Researcher: The target is the PpiC domain of foldase protein PrsA from Clostridium tetani: KPTFHAQHVLVKTEEEAKKVKARLDKGEDIKKIAKELSIDPSAKENSGDLGKAPYSSMVKPFADAIVKLNKGEISQPVKSQFGYHVIKLID

The starting antibody Fv, numbered sequentially along its heavy (HC) and light (LC) chains, is: VH: QVQLVQSGAEVKKPGASVKVSCKASGYFFDAYIMHWVRQAPGQGLEWMGYIIPFIDETKYHQNFKDRVTMTRDTSISTAYMELSRLRSDDTAVYYCARDKHPQYFPTAMGYWGQGTTVTVSS VL: DIVMSQSPSSLSASVGDRVTITCKSSQSLLDDNGGDDFLAWYQQKPGKSPKLLIYWADELESGVPDRFSGSGSGTDFTLTISSLQPEDFATYYCQQSYDGYTFGQGTKLEIK

In silico complex, binder last:
């Protein structure tokens, strides 16, 4: 079964997510941005690092985005019921 | 250490309502889905619904949709389940149960409260 | 609702026996992309809350003895206890999480 290790930043709006994407594309550290901006309740502790999980366990928008990423790649803004995610695939 | 501590036993008459609380500790309350499950005497487990505390969104099983309300108070890490228009066949033990994995990958009910006995009798 | 049917409803077995309990769903629980099955198994002892044993059909929960194992895919699933111990007296439930959540009716295991 494939597993994925992902990090994310969750924000309320697409505009905020595009800004996060731009900062990440410039090489800023996703853990720092997650602590600063993420509305994910766990971000203060895990810095946006969701750990490894099987692909199939993820909610559909998140899973659909991850299968399109290569290692190290950062997604476009991904909408879910929680807001907008910017996802980095670690491996 | 994850703990779910539920409110105490209740005795109610038909037609009344009951509100059971579930106080969570040992984890970030808003990061996980909370389920409610009941079990009538001598019977199996029956899923009633869940709440996603972060976004205050609920999903109810069709059998309870018109009588159940699930809420939470994030400031005290507490979830609530209220069942109205009680009848005798609502006599059961009511459990809260936290999903094993964060709300982005719901899986199974990994942590359970101790149960709250609700008795409905005339 | 996805209907979950367990069999047998009850059984008696001796310490050391290999025990199997089956669970059948009314539709496939396999992830649309062919990944994990959305099926869990729980143990419940009298007067106690349920305890998660297995999730994703075959993943053993931390702290659960390795004599417990899960198998199956799609609509047919099995919980196996390889060598029954006295403390395994309990009722066992399967539960789907593919669409909503529903439990099987339970299987009561008695130790002879």
């Amino acid at each position: 079964k494939p597993t994925f290790h992902a990090q994310h930043v969750l924000v309320k709006t697409e505009e905020e997510a595009k800004k996060v994407k731009a900062r990440l594309d410039k090489g800023e550290d996703i853990k720092k941005i997650a602590k600063e901006l993420s509305i994910d309740p766990s971000a203060k502790e895990n810095s946006g690092d969701l750990g490894k999980a099987p692909y199939s366990s993820m909610v559909k928008p998140f899973a659909d985005a991850i299968v399109k990423l290569n290692k190290g790649e950062i997604s476009q803004p991904v909408k879910s019921q929680f807001g907008y995610h910017v996802i980095k695939l670690i491996d | 250490q994850v703990q779910l501590v539920q409110s105490g036993a209740e005795v109610k008459k038909p037609g009344a309502s009951v509100k059971v609380s579930c106080k969570a500790s040992g984890y970030f309350f808003d990061a996980y889905i909370m389920h409610w499950v009941r079990q009538a005497p001598g019977q199996g487990l029956e899923w009633m619904g869940y709440i996603i505390p972060f976004i205050d969104e609920t999903k109810y099983h069709q059998n309870f949709k018109d009588r159940v309300t699930m809420t939470r108070d994030t400031s005290i890490s507490t979830a609530y389940m209220e069942l109205s228009r009680l009848r005798s066949d609502d006599t059961a033990v009511y459990y809260c149960a936290r999903d094993k994995h964060p709300q982005y990958f719901p899986t199974a009910m990994g942590y359970w409260g101790q149960g709250t006995t609700v008795t409905v009798s005339s | 609702d996805i209907v979950m049917s367990q069999s047998p409803s009850s059984l008696s077995a001796s310490v050391g026996d290999r025990v199997t309990i089956t669970c059948k769903s009314s539709q496939s629980l396999l992830d649309d992309n062919g990944g994990d099955d959305f099926l869990a198994w729980y143990q419940q002892k009298p007067g106690k809350s349920p305890k998660l044993l297995i999730y994703w059909a075959d993943e053993l929960e931390s702290g659960v003895p390795d004599r417990f194992s899960g198998s199956g895919s799609g609509t047919d699933f099995t919980l196996t206890i390889s060598s029954l111990q006295p403390e395994d007296f309990a009722t066992y439930y399967c539960q789907q999480s593919y669409d909503g959540y529903t439990f099987g009716q339970g299987t009561k295991l008695e130790i002879k």

Modeller: Every structure and outcome here is a prediction, with no measurement behind it.

Researcher: The first round pairs LC p.Asp31Ile with LC p.Phe38Tyr. Both original residues rest against target Ser56. What happens?

Modeller: The pair is predicted to be harmless but brings no gain, so the starting design remains the template, the best so far. LC Ile31 only grazes target Ser56, while LC Tyr38 hydrogen-bonds to that serine's backbone. The new bond may offset the lost packing.

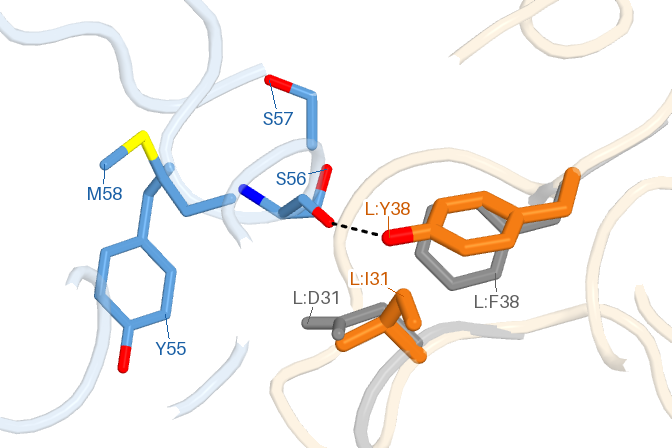
LC p.Phe38Tyr and LC p.Asp31Ile, with old side chains gray, new ones orange, and target Tyr55, Ser56, Ser57 and Met58 blue. The close-ups each come from a single predicted structure, whose polar contacts are dashed; some don't hold up in repeat predictions, and the text doesn't count them.

Researcher: What about HC p.Glu57Ser with HC p.Phe105Ser? The glutamate skims target Gln81, and the phenylalanine lies against target Leu50, Ser57 and Met58.

Modeller: This ranks worse and is dropped. HC Ser57 has no lasting contact. HC Ser105 hydrogen-bonds to the backbone of target Ser56 and Ser57 but misses Leu50, and neighbouring HC Tyr104 loses target His85. Polar bonds probably cannot replace the hydrophobic packing here, though either swap could contribute.

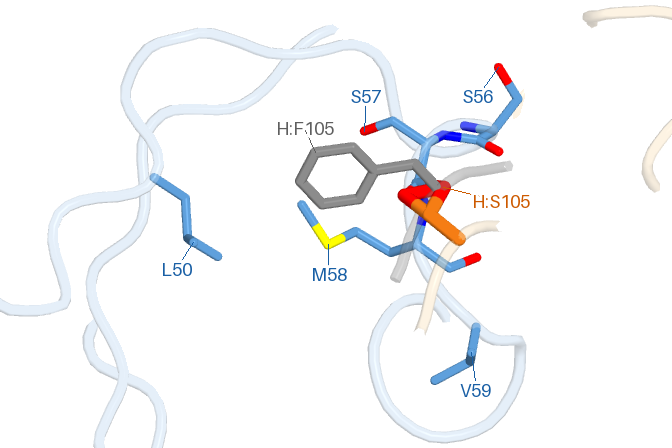
HC p.Phe105Ser beside target Leu50, Ser56, Ser57 and Met58.

Researcher: Next is LC p.Gly35Asp in CDR-L1, where the glycine hardly reaches target Ser56.

Modeller: It is predicted to improve binding and enters the template. LC Asp35 leans on target Pro2, suggesting that a side chain here reaches surface that glycine leaves unused.

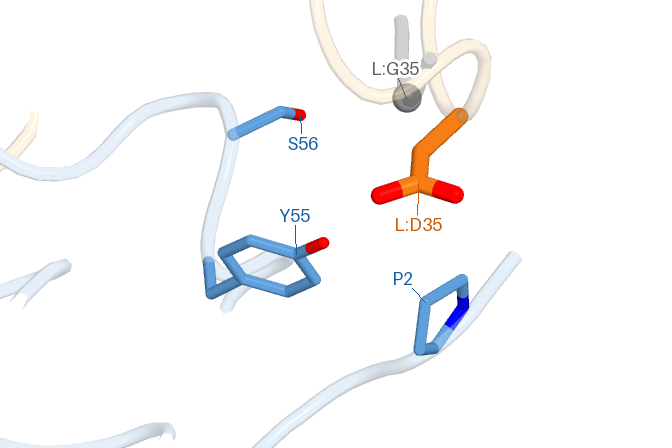
LC p.Gly35Asp near target Pro2, Tyr55 and Ser56.

Researcher: And LC p.Asp36Ser? This aspartate touches target Pro54, forms a salt bridge with target Lys1 and hydrogen-bonds to target Ser56.

Modeller: It ranks about the same, leaving the template unchanged. Serine keeps only the hydrogen bond, so the salt bridge looks dispensable, as charge pairs exposed to water often are.

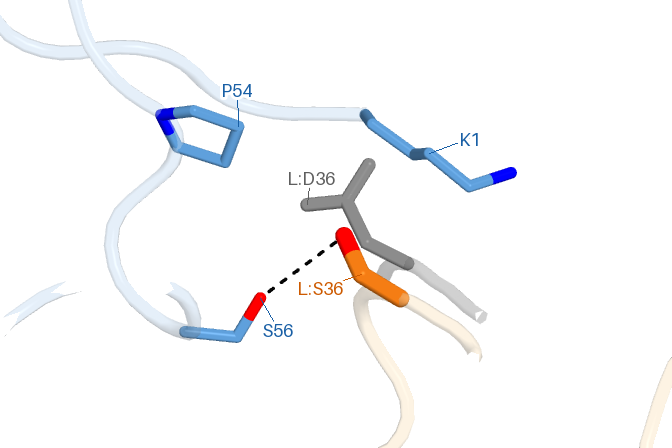
LC p.Asp36Ser with target Lys1, Pro54 and Ser56.

Researcher: Now HC p.Phe54Trp comes with HC p.Pro106Tyr. The CDR-H2 phenylalanine nestles among target Leu10, Ile39, Pro41 and Phe82, and the CDR-H3 proline brushes target Ser57 and Val59.

Modeller: Together they are predicted to impair binding severely, and neither is kept. HC Trp54 retains the same partners, while HC Tyr106 meets target Val59 and makes a backbone hydrogen bond with target Ser57. Other contacts form nearby, but HC Tyr104 loses target Leu50. The larger rings may crowd the interface, although the contacts hardly explain so large a drop.

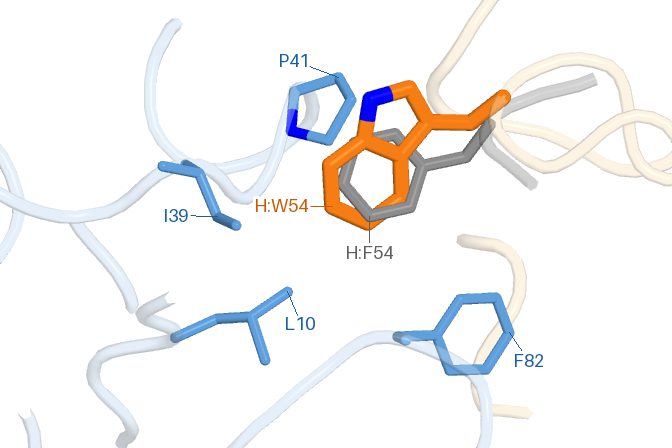
HC p.Phe54Trp among target Leu10, Ile39, Pro41 and Phe82.

Researcher: How do HC p.Ile55Phe and HC p.Tyr104Phe fare? The isoleucine contacts target Gln81 and Phe82. The tyrosine sits among target His8, Asp40, Leu50, Phe82 and His85, hydrogen-bonding to Asp40 and, backbone to backbone, to target Val59.

Modeller: They rank far worse, and the template stands. The antibody cannot be placed reliably, so its new contacts are unknown. Removing the tyrosine hydroxyl could cost the bond to target Asp40, or a ring at HC 55 could fit poorly.

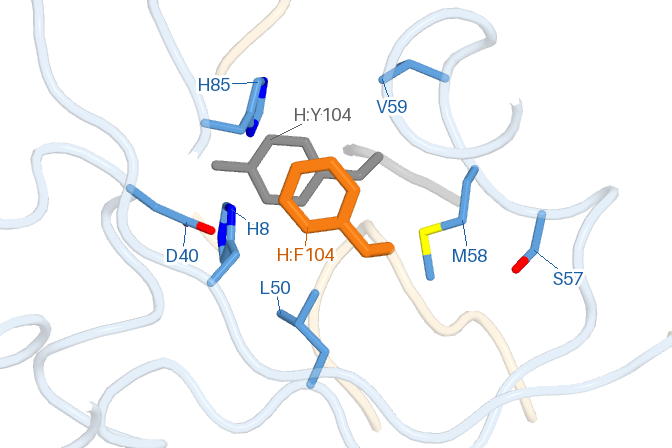
HC p.Tyr104Phe with target His8, Asp40, Leu50 and His85.

Researcher: The next round combines HC p.Ile55Thr, at the contact with target Gln81 and Phe82, and LC p.Asp35Gly, at the contact with target Pro2.

Modeller: This is predicted to be very harmful and is set aside, with no dependable model of the complex. Glycine undoes the earlier gain, and the smaller, more polar threonine probably covers target Phe82 less well.

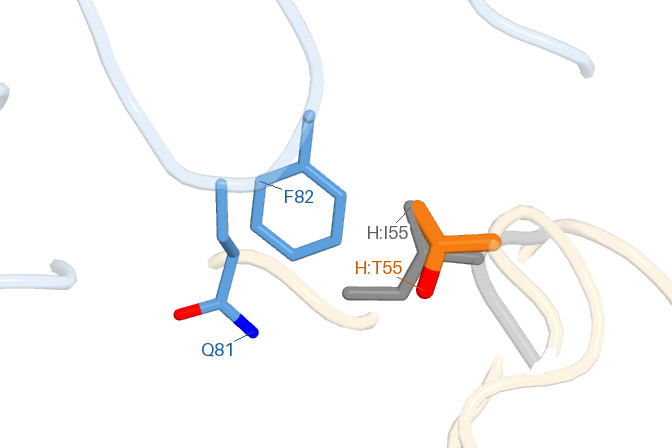
HC p.Ile55Thr beside target Gln81 and Phe82.

Researcher: What of HC p.Phe28Ile with HC p.Pro102Leu? The CDR-H1 phenylalanine lies along target Pro41, Lys44 and Glu45, while the CDR-H3 proline has no consistent partner.

Modeller: The pair is predicted to boost binding greatly, and both join the template. HC Ile28 settles against Pro41, Ser42 and Glu45 on a target helix, and HC Leu102 lightly touches target Ser42, Asn46 and Leu50. A compact branched side chain may suit that helix, or replacing proline may relax CDR-H3. Neither swap can be credited alone.

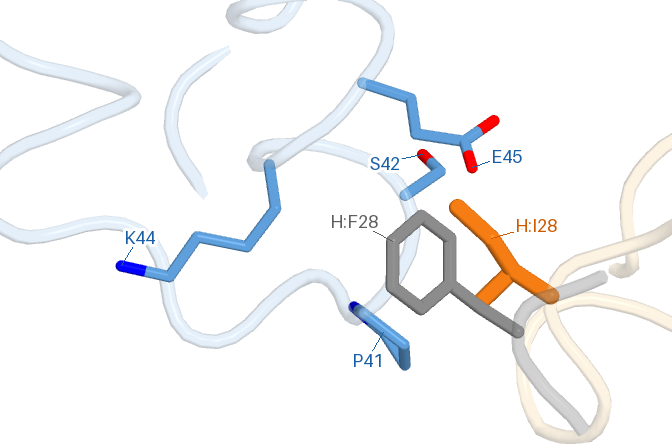
HC p.Phe28Ile alongside target Pro41, Ser42, Lys44 and Glu45.

Researcher: Then come LC p.Asp31Ser and LC p.Asp36Val. The former aspartate now just skims target Ser56, while the latter hydrogen-bonds to it and pairs with target Lys1.

Modeller: These are predicted to be helpful, and both are carried forward. LC Ser31 stays marginal, and LC Val36 gives up the polar bonds to rest on target Pro54 and Ser56. LC Asp35 leaves target Pro2 and hydrogen-bonds to the backbone of target Tyr55 and Ser56 and to the serine's hydroxyl. Thinning out the loop's negative charges may let that aspartate settle better.

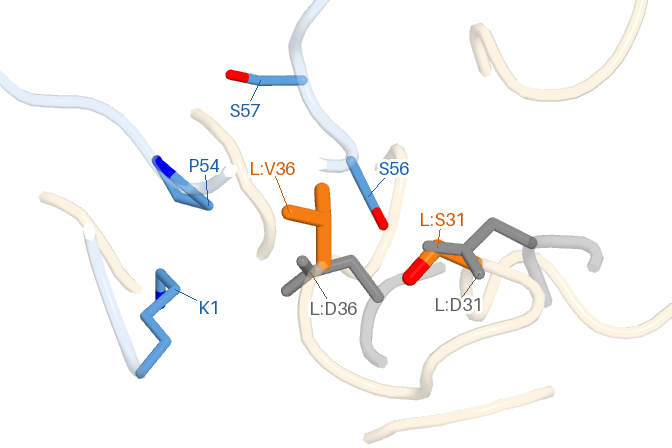
LC p.Asp36Val and LC p.Asp31Ser near target Lys1, Pro54 and Ser56.

Researcher: Suppose HC p.Tyr104His accompanies LC p.Asp35Asn. The tyrosine fills the site around target Asp40, and the aspartate holds target Tyr55 and Ser56.

Modeller: That is predicted to diminish binding sharply, so the template holds. HC His104 preserves the hydrogen bonds to target Asp40 and Val59 but loses Leu50 and His85. LC Asn35 bonds to the backbone of target Pro2, Tyr55 and Ser56, missing the serine's hydroxyl. The smaller ring probably underfills its site, though the LC swap may share the blame.

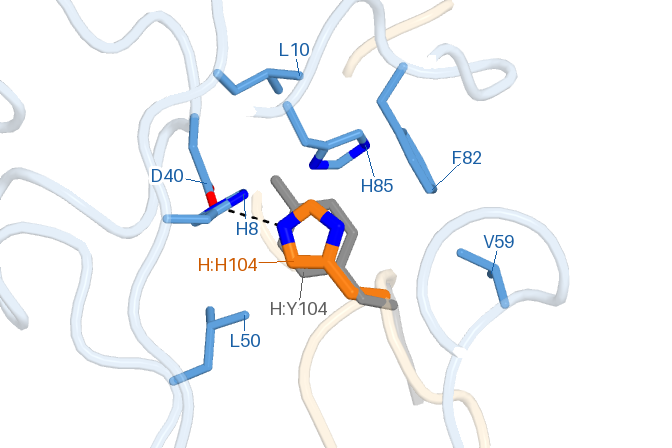
HC p.Tyr104His among target His8, Asp40, Leu50, Phe82 and His85.

Researcher: What does LC p.Asn33Leu do? The asparagine lies against target Tyr55.

Modeller: It ranks level with the template and is not adopted. Leucine makes only glancing contact with target Tyr55 and Ser56, so this position seems to contribute little.

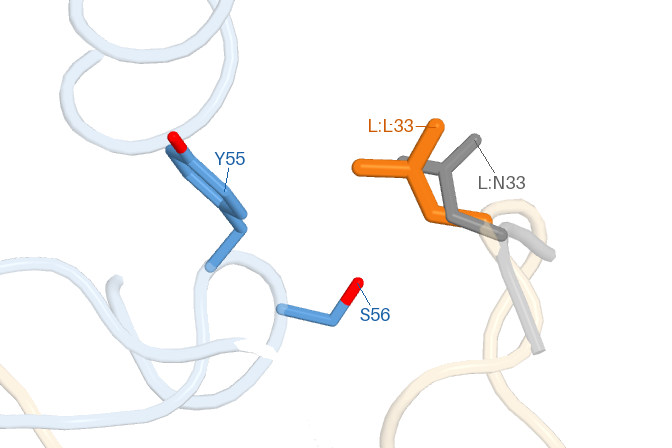
LC p.Asn33Leu beside target Tyr55 and Ser56.

Researcher: And HC p.Pro106Val, where the proline brushes target Ser57 and Val59?

Modeller: Predicted binding is about unchanged, and proline stays. HC Val106 adds a backbone hydrogen bond with target Ser57, and LC Trp56 gains a bond to target Lys1, but HC Phe105 loses target Leu50. These shifts may cancel.

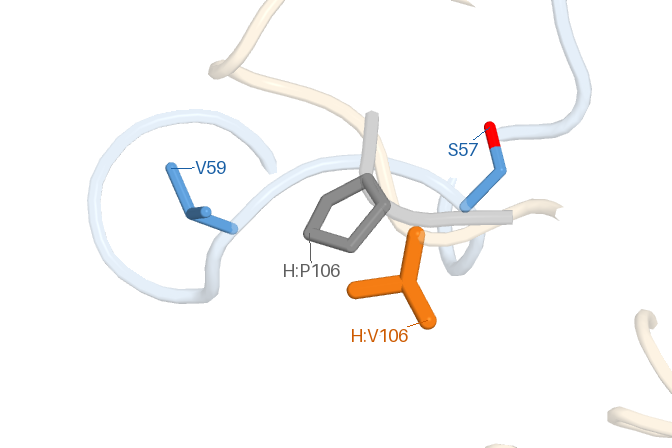
HC p.Pro106Val near target Ser57 and Val59.

Researcher: This round has HC p.Asp30Phe and HC p.Ala31Phe in CDR-H1. The aspartate rests on target Pro41, and the alanine grazes target Pro41 and Ser42.

Modeller: The variant ranks far worse and is discarded. Both rings contact target Pro41, and HC Phe31 also meets target Ser42, but HC Ile28 loses its hold on that proline. The added bulk may displace a better-fitting neighbour.

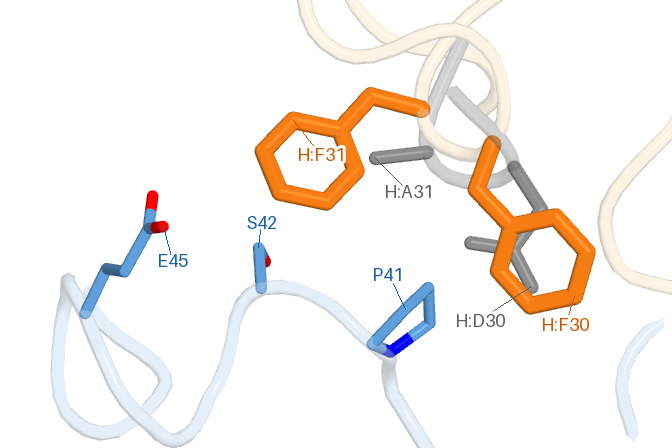
HC p.Ala31Phe and HC p.Asp30Phe with target Pro41, Ser42 and Glu45.

Researcher: How about HC p.Phe105Ile? In this template the ring covers target Leu50, Ala53 and Met58.

Modeller: It is predicted to be harmless, without earning a place in the template. Isoleucine contacts target Ala53 and Ser57. Set beside the earlier serine variant, this suggests that hydrophobic character matters more here than an aromatic ring.

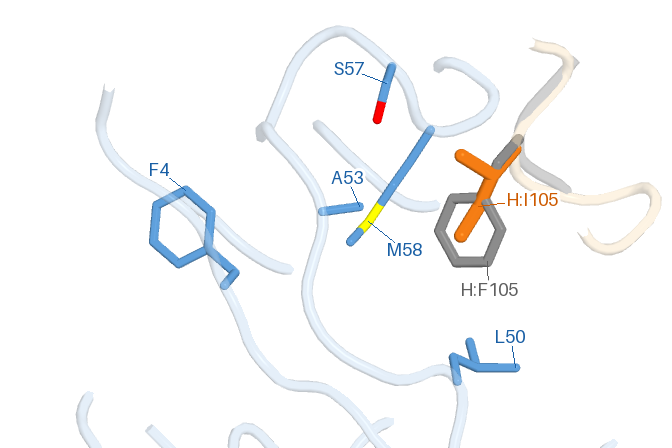
HC p.Phe105Ile among target Leu50, Ala53, Ser57 and Met58.

Researcher: Next, HC p.Tyr104Gly goes with LC p.Asn33Ile. The tyrosine engages target His8, Asp40, Leu50, Val59, Phe82 and His85, and the asparagine touches target Tyr55.

Modeller: The combination is predicted to impair binding greatly and is not kept. LC Ile33 still meets target Tyr55, but HC Gly104 merely skims target Ser57, Met58 and Val59. HC Phe105 also loses its hydrophobic partners, despite gaining a backbone bond. The emptied tyrosine site is the likelier cause, since LC 33 tolerates leucine.

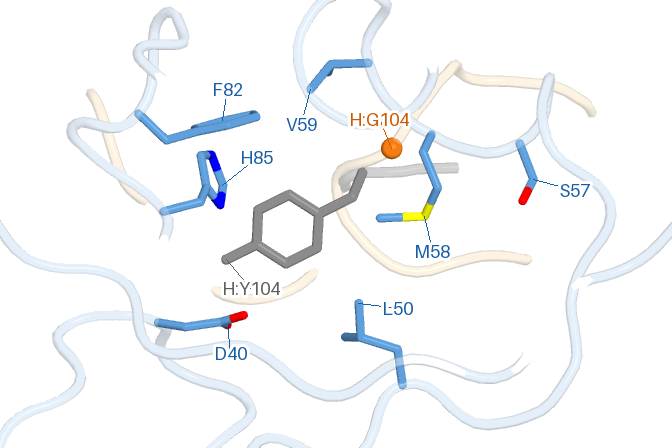
HC p.Tyr104Gly with target Asp40, Leu50, Val59, Phe82 and His85.

Researcher: What about HC p.Asp30Tyr with LC p.Val36Thr? The aspartate sits on target Pro41, and the valine on target Pro54 and Ser56.

Modeller: This ranks worse, so neither is retained. HC Tyr30 keeps target Pro41, but LC Thr36 scarcely reaches target Lys1, Pro54 and Ser56. LC Asp35 returns to target Pro2, losing its bond to target Tyr55 and its packing against target Ser56. A loosened CDR-L1 could be responsible, as could the ring at HC 30.

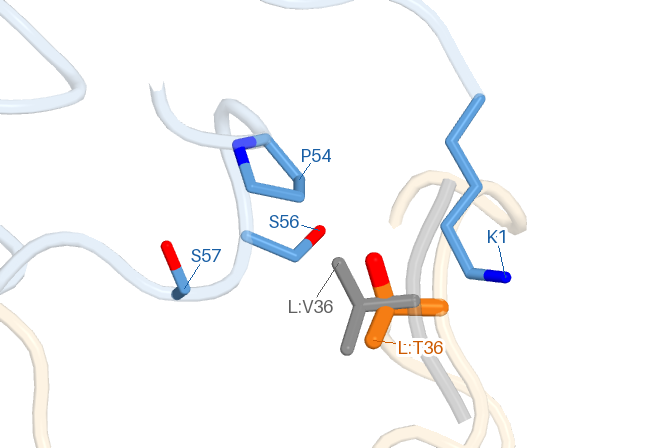
LC p.Val36Thr near target Lys1, Pro54 and Ser56.

Researcher: Which design is best overall?

Modeller: It is the template carrying HC p.Phe28Ile, HC p.Pro102Leu, LC p.Asp31Ser, LC p.Gly35Asp and LC p.Asp36Val. It ranks far better than the start, and its interface is predicted with confidence. Its sequence is: VH: QVQLVQSGAEVKKPGASVKVSCKASGYIFDAYIMHWVRQAPGQGLEWMGYIIPFIDETKYHQNFKDRVTMTRDTSISTAYMELSRLRSDDTAVYYCARDKHLQYFPTAMGYWGQGTTVTVSS VL: DIVMSQSPSSLSASVGDRVTITCKSSQSLLSDNGDVDFLAWYQQKPGKSPKLLIYWADELESGVPDRFSGSGSGTDFTLTISSLQPEDFATYYCQQSYDGYTFGQGTKLEIK

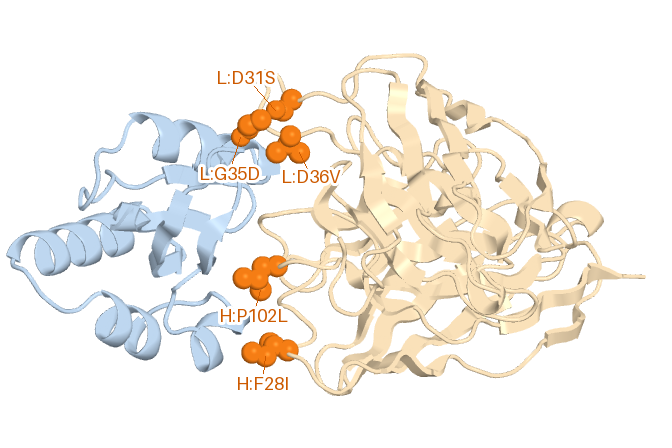
The whole final complex, with the target pale blue, the binder pale orange and side chains that differ from the start as orange spheres.

Researcher: What does this target want from a binder?

Modeller: The predictions favor tyrosine at HC 104, long enough to span target His8, Leu50, Phe82 and His85 while hydrogen-bonding to target Asp40. Around it they favor hydrophobic side chains: phenylalanine or isoleucine at HC 105, HC Phe54 against target Leu10, Ile39 and Pro41, and HC Ile55 against target Phe82. Near the helix bearing target Ser42, they prefer HC Ile28 together with HC Leu102.

On the LC side, they favor Asp35 bonding to target Tyr55 and Ser56, accompanied by uncharged LC Ser31 and Val36, while LC Asp58 and Glu59 pair with target Lys1. LC 33 appears tolerant.

They disfavor replacing HC Tyr104, putting small polar residues at HC 55 or 105, and adding aromatic bulk at HC 30, 31, 54, 55 or 106. Those cautions all come from paired swaps, so the blame at any single position remains an inference.